# Refining a minibinder against a cyanobacterial redoxin

The target is a redoxin family protein from Cyanophyceae.

Target sequence: MSHSSLMGLATLRAMAKESVSYESAMTNSKPTLLEFYADWCTTCQGMAPIVRNLEQEYRDDINVVMLNIDDPKWAKIIATYHVTGVPQFMFLDAHHTVTKTWVGKVPEPVMTHFFANLAS

Starting binder sequence: SSEAEKLLAKLLKLNNKLQSLPPIPPGKKKGKKGKKKAPPKPFKWSKEQKKLMKKQEKLLEKYEKAVAKS

The predicted pose of the binder on its target:
């Protein structure tokens, strides 16, 4: 029916395919955003362009890692980070300590501030 | 603005409540093959999770209006 819902899902899947692996992010010293998502998550789809633009802007400074909650390989990580919904965003500093968590939609100016803050 | 800051503080408190819910179940290890023959279905949310997410939606609306007026 709607072109925009198909575009959001396509963007989300492209980000997931292109994103830095969890293992790579945890072996370098850059701060990291973890996004826990699902393909059926309409909020995740709607936020995908915002997160993709910020990832591109901060590519040299921040790892962005996309973790599909339907993939069983993340079971231990889902438990470790106490994932309670999608999207869920975990902001990790360069020492891999969680500094901020957000469950659900993050307003674009707030997300922009969170990225700027994490990169500083 | 002071209104946007107050609303953001409420959103952060609401997020603490969302984070204290029981964690979602992990994806199935290999899944019974039957689950793969149908499209993945959305995770079933608890009544409390749905209530908190609805509150978040309303607070986000107010926050976005407060930011936009500046």
């Amino acid at each position: 029916m709607s072109h925009s819902s198909l575009m959001g899902l396509a963007t989300l899947r492209a980000m997931a395919k292109e994103s830095v692996s969890y293992e790579s992010a945890m072996t370098n010293s850059k701060p990291t955003l973890l996004e826990f998502y699902a393909d059926w998550c309409t909020t995740c789809q709607g936020m995908a362009p915002i997160v993709r633009n910020l990832e591109q802007e901060y590519r040299d400074d921040i790892n962005v890692v996309m973790l599909n909650i339907d993939d069983p390989k993340w079971a231990k990580i889902i438990a470790t980070y106490h994932v309670t919904g999608v999207p869920q965003f975990m902001f990790l500093d360069a020492h891999h300590t969680v500094t901020k968590t957000w469950v659900g939609k993050v307003p674009e100016p707030v997300m922009t501030h969170f990225f700027a803050n994490l990169a500083s | 603005s002071s209104e946007a800051e107050k609303l953001l503080a409420k959103l952060l408190k609401l997020n603490n409540k969302l984070q204290s819910l029981p964690p979602i179940p992990p994806g199935k290890k290999k899944g019974k093959k039957g689950k793969k023959k149908a499209p993945p279905k959305p995770f079933k949310w608890s009544k409390e999770q749905k209530k908190l997410m609805k509150k978040q939606e309303k607070l986000l609306e107010k926050y976005e209006k407060a930011v936009a007026k500046s």

Binding was never measured; every structure and outcome here is a computed prediction.

## Step 1: N15→R + L21→M

Is the N15→R + L21→M variant predicted to bind less well than the starting design?

Result: Yes, far less well. Binder N15, in helix 1, rests against target W102 and hydrogen-bonds to the backbone of target V103, while binder loop residue L21 lies against target T84. The variant cannot be placed reliably. Arginine may be too long for the site, though either substitution could be responsible. The starting design remains the current lead.

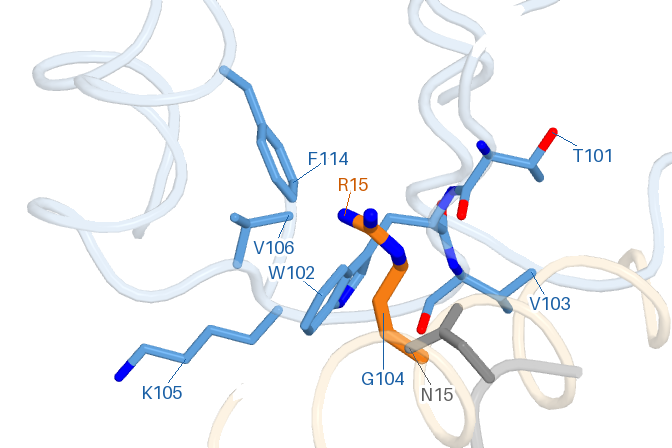
N15→R overlaid on the earlier pose near target W102 and V103, with the old side chain gray, the new one orange and target residues blue. Throughout, dashed lines are the polar contacts of just the one model drawn; some don't hold up in repeat predictions, and the text doesn't count them.

## Step 2: P22→N + I24→L

Does the P22→N + I24→L variant hold the target more tightly in the model?

Result: Seemingly not; its grip loosens sharply. In the binder's loop, P22 only grazes the target, but I24 nestles among target I69, I78, V83 and T84. No dependable binding arrangement survives. Leucine's different branching may fit this patch poorly, or losing proline may make the loop too flexible.

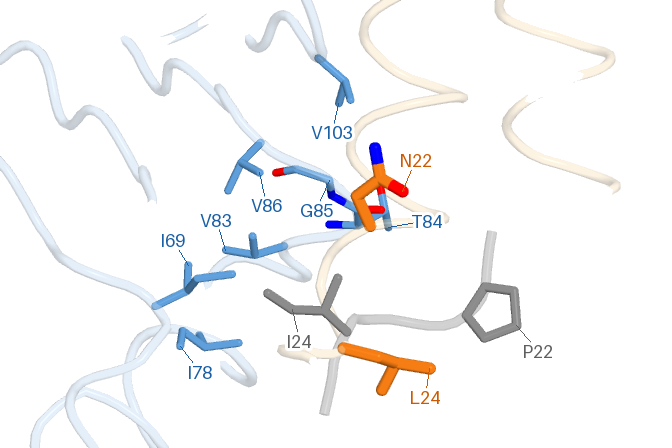
P22→N + I24→L overlaid on the earlier pose, near target I69, I78, V83 and T84.

## Step 3: Q19→T + L60→E

Is the Q19→T + L60→E variant expected to bind worse?

Result: Yes, much worse. Binder Q19, in helix 1, hydrogen-bonds to the backbone of target T101, and L60, in helix 2, leans on target K105 and P107. The variant's position becomes uncertain. Threonine shortens one side chain and glutamate puts charge into a nonpolar contact, but their effects cannot be separated.

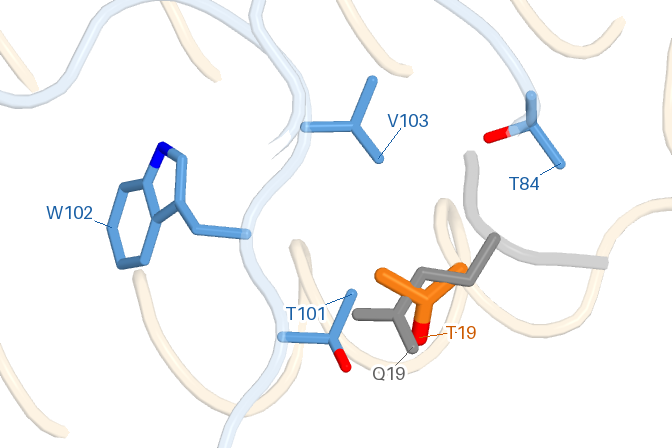
Q19→T beside target T101, W102 and V103.

## Step 4: I24→E + F43→M

If we introduce I24→E + F43→M, should we expect the binder to improve?

Result: No, expect a steep decline. Binder I24 occupies a largely hydrophobic patch, and F43, later in the loop, lies against target W40. The variant finds no convincing fit. Burying glutamate's charge is probably costly, and losing the aromatic ring may add to the damage.

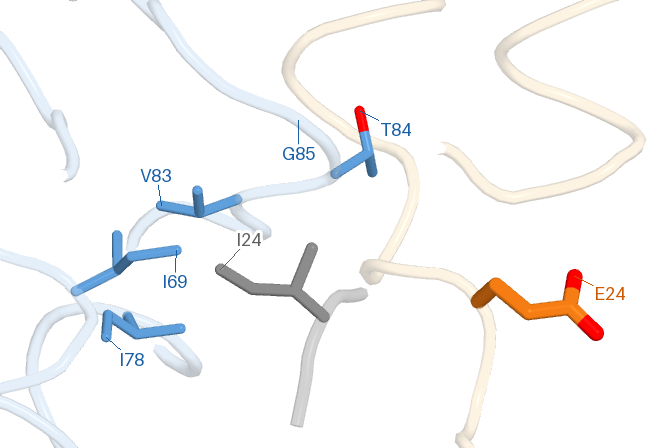
I24→E overlaid on the earlier pose, among target I69, I78 and V83.

## Step 5: Q19→V + F43→Y

Can the Q19→V + F43→Y variant out-bind the current lead in the prediction?

Result: Yes, it can. Binder V19 still touches target T101, although the hydrogen bonds from this position to target T101 and H82 disappear. Binder Y43 keeps an aromatic ring against target W40. Those bonds thus appear dispensable, but the contacts do not explain the gain. Both substitutions are carried forward.

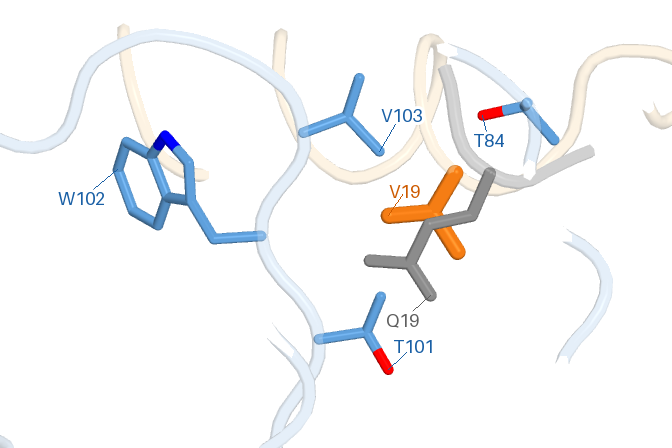
Q19→V beside target T101, W102 and V103.

## Step 6: L11→F + K29→R

Is the L11→F + K29→R variant predicted to bind less well than the current lead?

Result: Yes, far less well. Binder L11, in helix 1, only brushes target W102, and loop residue K29 skims target P72. Even so, the variant has no trustworthy placement. Such light contacts leave the loss unexplained, although phenylalanine's bulk might disturb the helix's seating.

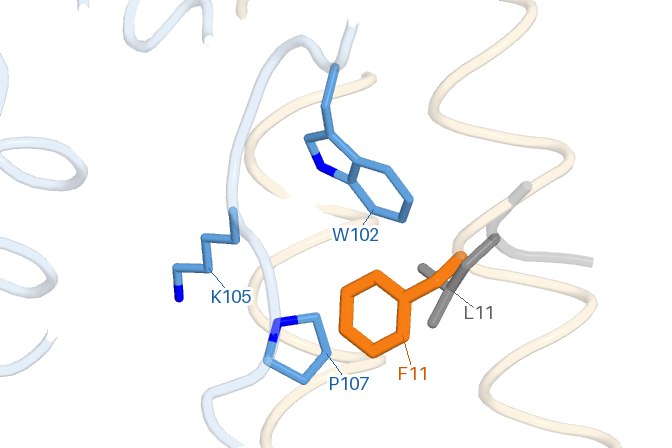
L11→F near target W102, K105 and P107.

## Step 7: I24→S + Y63→F

Does the modelled I24→S + Y63→F variant hold the target more tightly?

Result: Seemingly not; its grip weakens greatly. Serine removes most of binder I24's nonpolar surface, while phenylalanine keeps the helix 2 ring that meets target P107 and V110. No reliable complex emerges. Serine is the likelier cause, since the leucine and glutamate variants also fare badly, though none is tested alone.

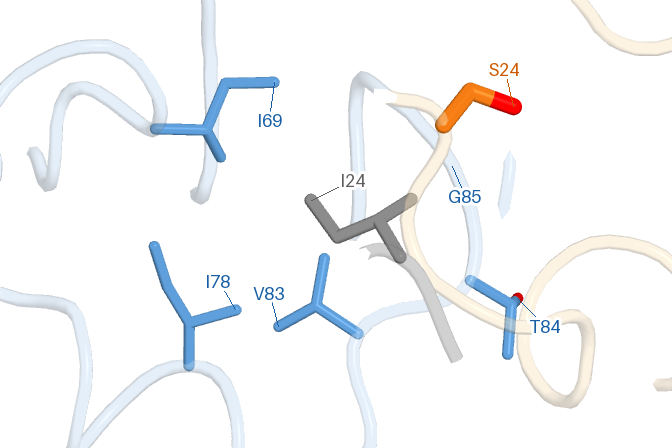
I24→S overlaid on the earlier pose, among target I69, I78 and V83.

## Step 8: L21→K + M53→L

According to the model, is the L21→K + M53→L variant going to bind worse?

Result: Yes, far worse. Binder L21 covers target T84 and hydrogen-bonds through its backbone to target H82; M53, in helix 2, scarcely reaches target V86 and G104. The variant settles nowhere with certainty. Lysine could offer the same backbone bond, so losing leucine's nonpolar shape is a plausible cause.

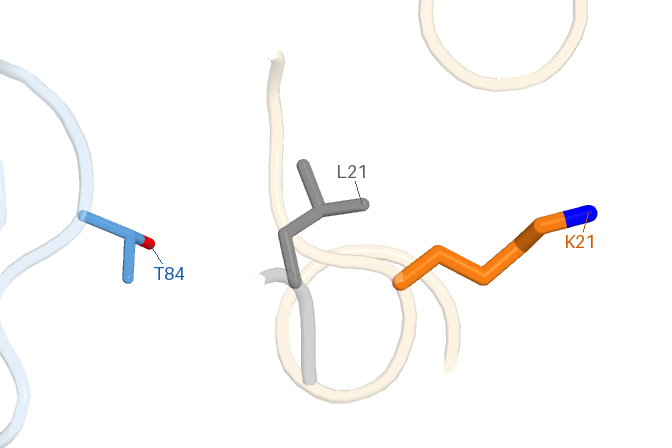
L21→K beside target T84.

## Step 9: N15→L + Q49→L

If we introduce N15→L + Q49→L, should we expect an improvement?

Result: No, expect a decline. Binder L15 rests on target W102 and V103 but cannot make asparagine's hydrogen bonds to the target backbone at T101 and V103. Position 49, in helix 2, stays marginal. Elsewhere, binder M53 gains contact with target G104, while V19 loses target T101 and W45 loses target G85. Nonpolar contact seems a poor replacement for N15's bonds.

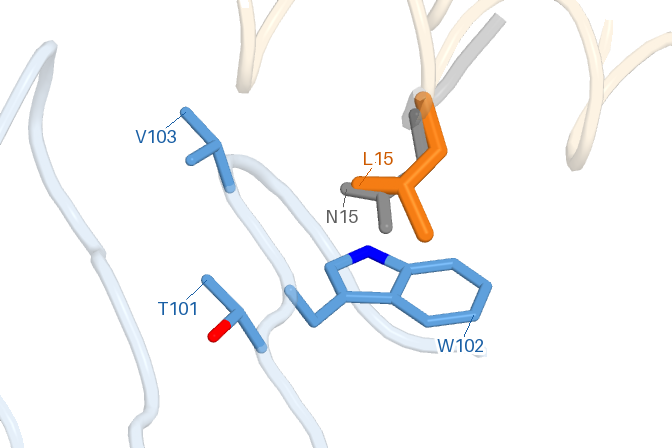
N15→L beside target T101, W102 and V103.

## Step 10: L11→M + Y43→I

Can the L11→M + Y43→I variant out-bind the current lead in the model?

Result: No, it falls far short. Binder M11 grazes target W102 as leucine does, and I43 still meets target W40. Farther away, binder I24 loses target I69 and P26 loses target A75. Replacing a flat ring with a branched side chain may shift the loop, but the local contacts do not account for so large a drop.

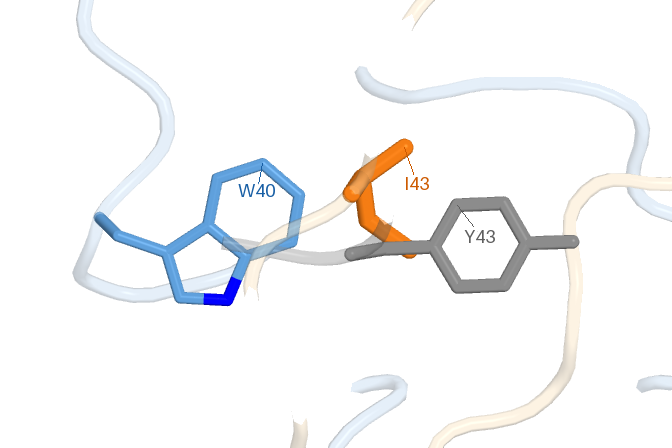
Y43→I beside target W40.

## Step 11: P42→D + W45→F

Is the P42→D + W45→F variant predicted to bind less well than the current lead?

Result: Yes, less well. In the binder's loop, D42 gives up proline's contact with target W40. The smaller F45 keeps target W40 but loses G85 and V86. Binder L21, I24 and P26 also slip from target T84, I69 and A75, respectively, suggesting that the disturbance spreads along the loop.

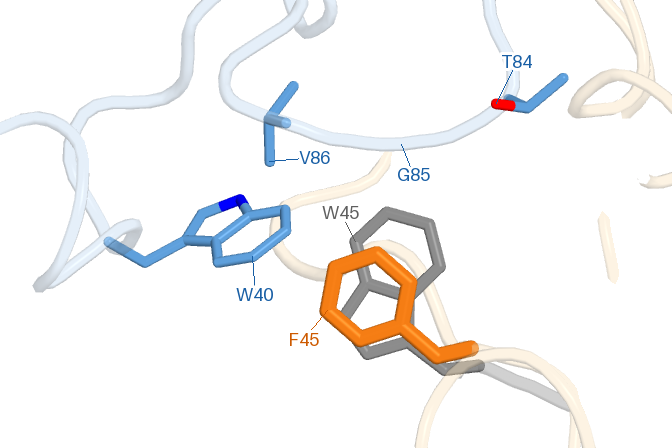
W45→F near target W40, G85 and V86.

## Step 12: N15→W + Y63→I

Does the N15→W + Y63→I variant hold on more tightly in the prediction?

Result: Seemingly not; its grip loosens drastically. Tryptophan replaces binder N15's small hydrogen-bonding amide with bulky rings, and isoleucine removes the aromatic face lying on target P107 and V110. Either could explain why the variant lacks a well-defined position.

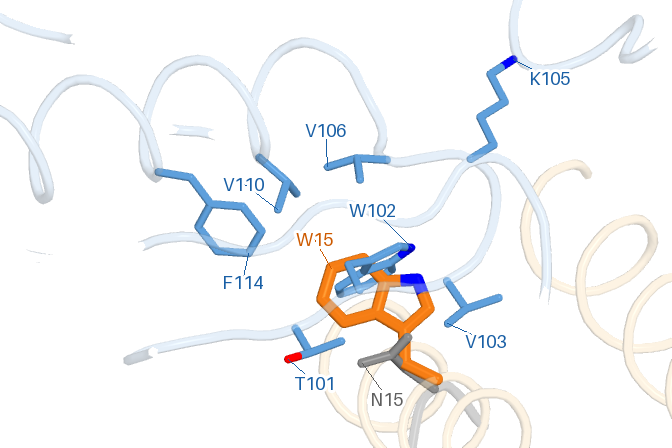
N15→W overlaid on the earlier pose, near target T101, W102 and V103.

## Step 13: K41→V + Q49→H

Is the K41→V + Q49→H variant expected to bind worse?

Result: No, better. Where binder Q49 merely skims target T84 and G85, H49 hydrogen-bonds to the backbone of T84. In the binder's loop, V41 brushes target W40 just as lysine does. The new bond from histidine's polar ring is the most visible explanation, although valine may contribute. Both substitutions join the current lead.

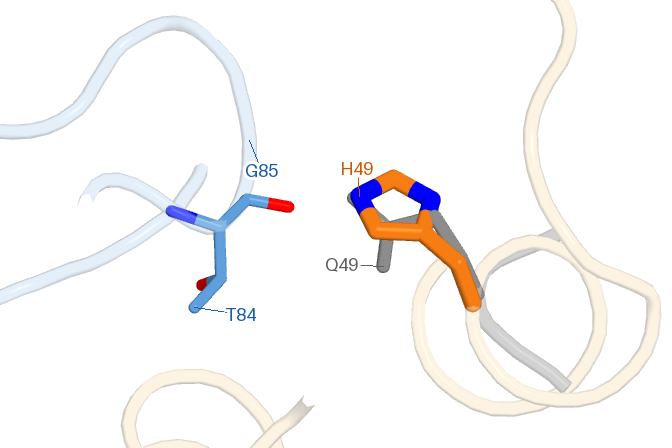
Q49→H beside target T84 and G85.

## Step 14: L18→I + Q56→W

If we introduce L18→I + Q56→W, should we expect the binder to improve?

Result: No, expect a large decline. Binder L18, in helix 1, sits against target V103 and bonds through its backbone to target T84. Binder Q56, in helix 2, hydrogen-bonds to the target backbone at V103 and K105. No credible fit remains. Tryptophan probably cannot reproduce glutamine's bonds, and isoleucine's branching may also interfere.

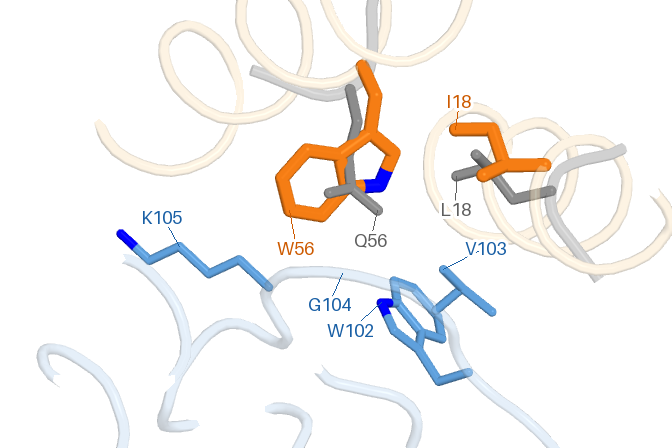
L18→I + Q56→W overlaid on the earlier pose, near target V103, G104 and K105.

## Step 15: N15→D + L21→R

Can the modelled N15→D + L21→R variant out-bind the current lead?

Result: No, it falls well short. The binder's placement becomes unreliable. Aspartate matches asparagine's size but cannot donate hydrogen bonds to the target backbone, while arginine brings length and charge to leucine's place against target T84. Both changes could hurt.

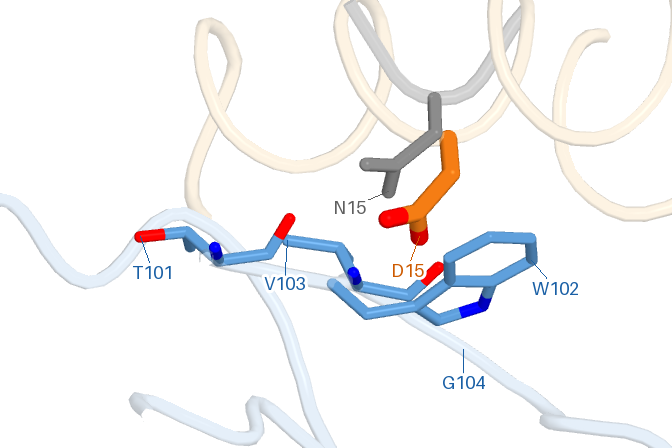
N15→D overlaid on the earlier pose, near target T101, W102 and V103.

## Step 16: W45→F + E57→L

Is the W45→F + E57→L variant predicted to bind less well than the current lead?

Result: No, about as well. Binder F45 retains target W40 and G85 but loses V86. In the binder's helix 2, L57 now grazes target K105 and M53 settles against target G104, perhaps compensating. The decline in step 11 may therefore owe more to P42→D, although the backgrounds differ. The current lead stays.

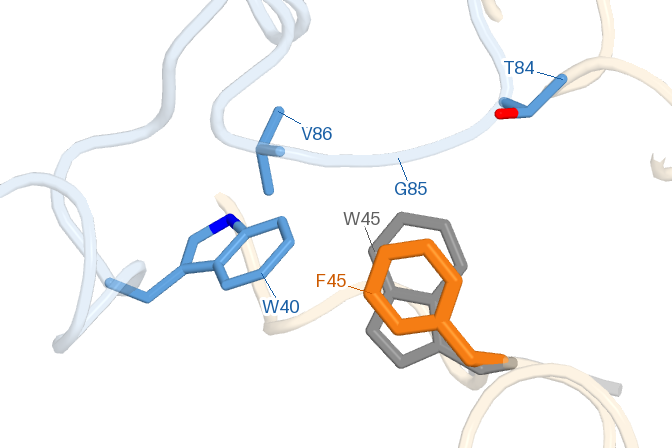
W45→F near target W40, T84, G85 and V86.

## Step 17: E5→R + P40→K

Does the E5→R + P40→K variant hold the target more tightly in the model?

Result: Seemingly not; its grip stays similar. Binder position 5, in helix 1, makes no lasting contact with either side chain. Loop residue K40 loses only proline's faint touch on target W40 and D70. Both positions appear peripheral, and neither substitution is kept.

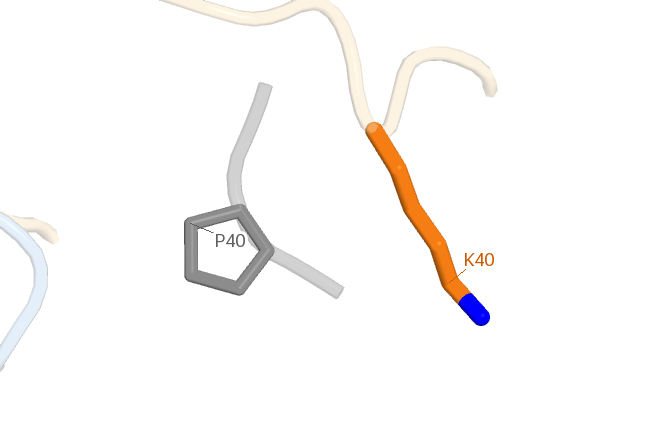
P40→K with the old binder overlaid on the new pose and no target residue near enough to draw.

## Step 18: N15→M + L21→A

According to the prediction, is the N15→M + L21→A variant going to bind worse?

Result: Yes, much worse. Methionine lacks binder N15's hydrogen-bonding amide, and alanine leaves little side chain to cover target T84. The variant cannot be positioned with confidence, which fits the earlier losses at both sites without separating them.

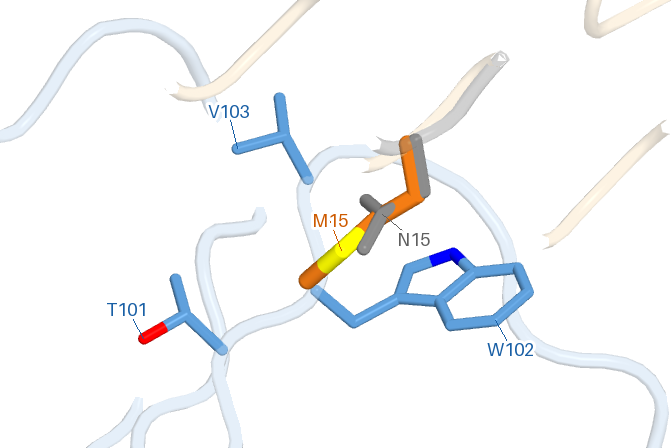
N15→M overlaid on the earlier pose, near target T101, W102 and V103.

## The final design

The best design comes from step 13 and carries Q19→V + K41→V + F43→Y + Q49→H. It is predicted to bind far better than the start, with a confidently modelled interface.

Final binder sequence: SSEAEKLLAKLLKLNNKLVSLPPIPPGKKKGKKGKKKAPPVPYKWSKEHKKLMKKQEKLLEKYEKAVAKS

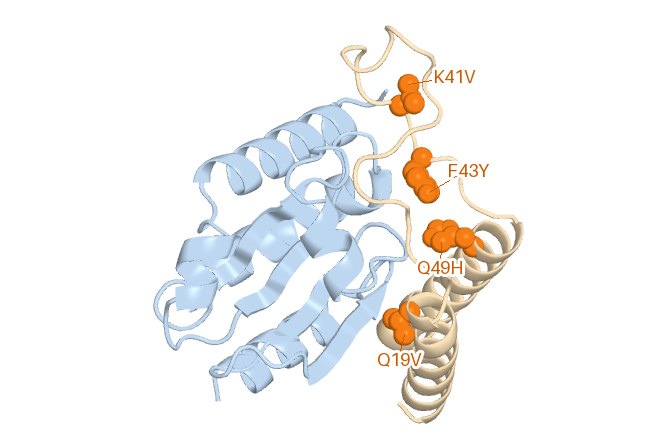
The final complex, with the target pale blue, the binder pale orange and side chains that differ from the start as orange spheres.

## What this target wants from a binder

The predictions favor neutral polar side chains that bond to the target's backbone: binder N15 to target T101 and V103, Q56 to target V103 and K105, and H49 to target T84. Nonpolar and aromatic contacts surround them, with binder L12, L18 and V19 against target W102, V103 and T101, respectively, and binder L60 and Y63 around target P107. Binder E64 adds a salt bridge to target K105, though its value is untested.

In the binder's loop, the predictions favor leucine at 21 against target T84 and isoleucine at 24 among target I69, I78 and V83. Target W40 is best served by binder P42 with aromatic rings at 43 and 45, where phenylalanine can sometimes replace W45.

They disfavor replacing binder N15, L21 or I24, even with similar residues, as well as removing the ring at 43, adding bulk at 56 or putting charge into nonpolar contacts. Both variants at binder L11 also fare badly despite its light contact. Because the substitutions come in pairs, each of these single-position preferences remains an inference.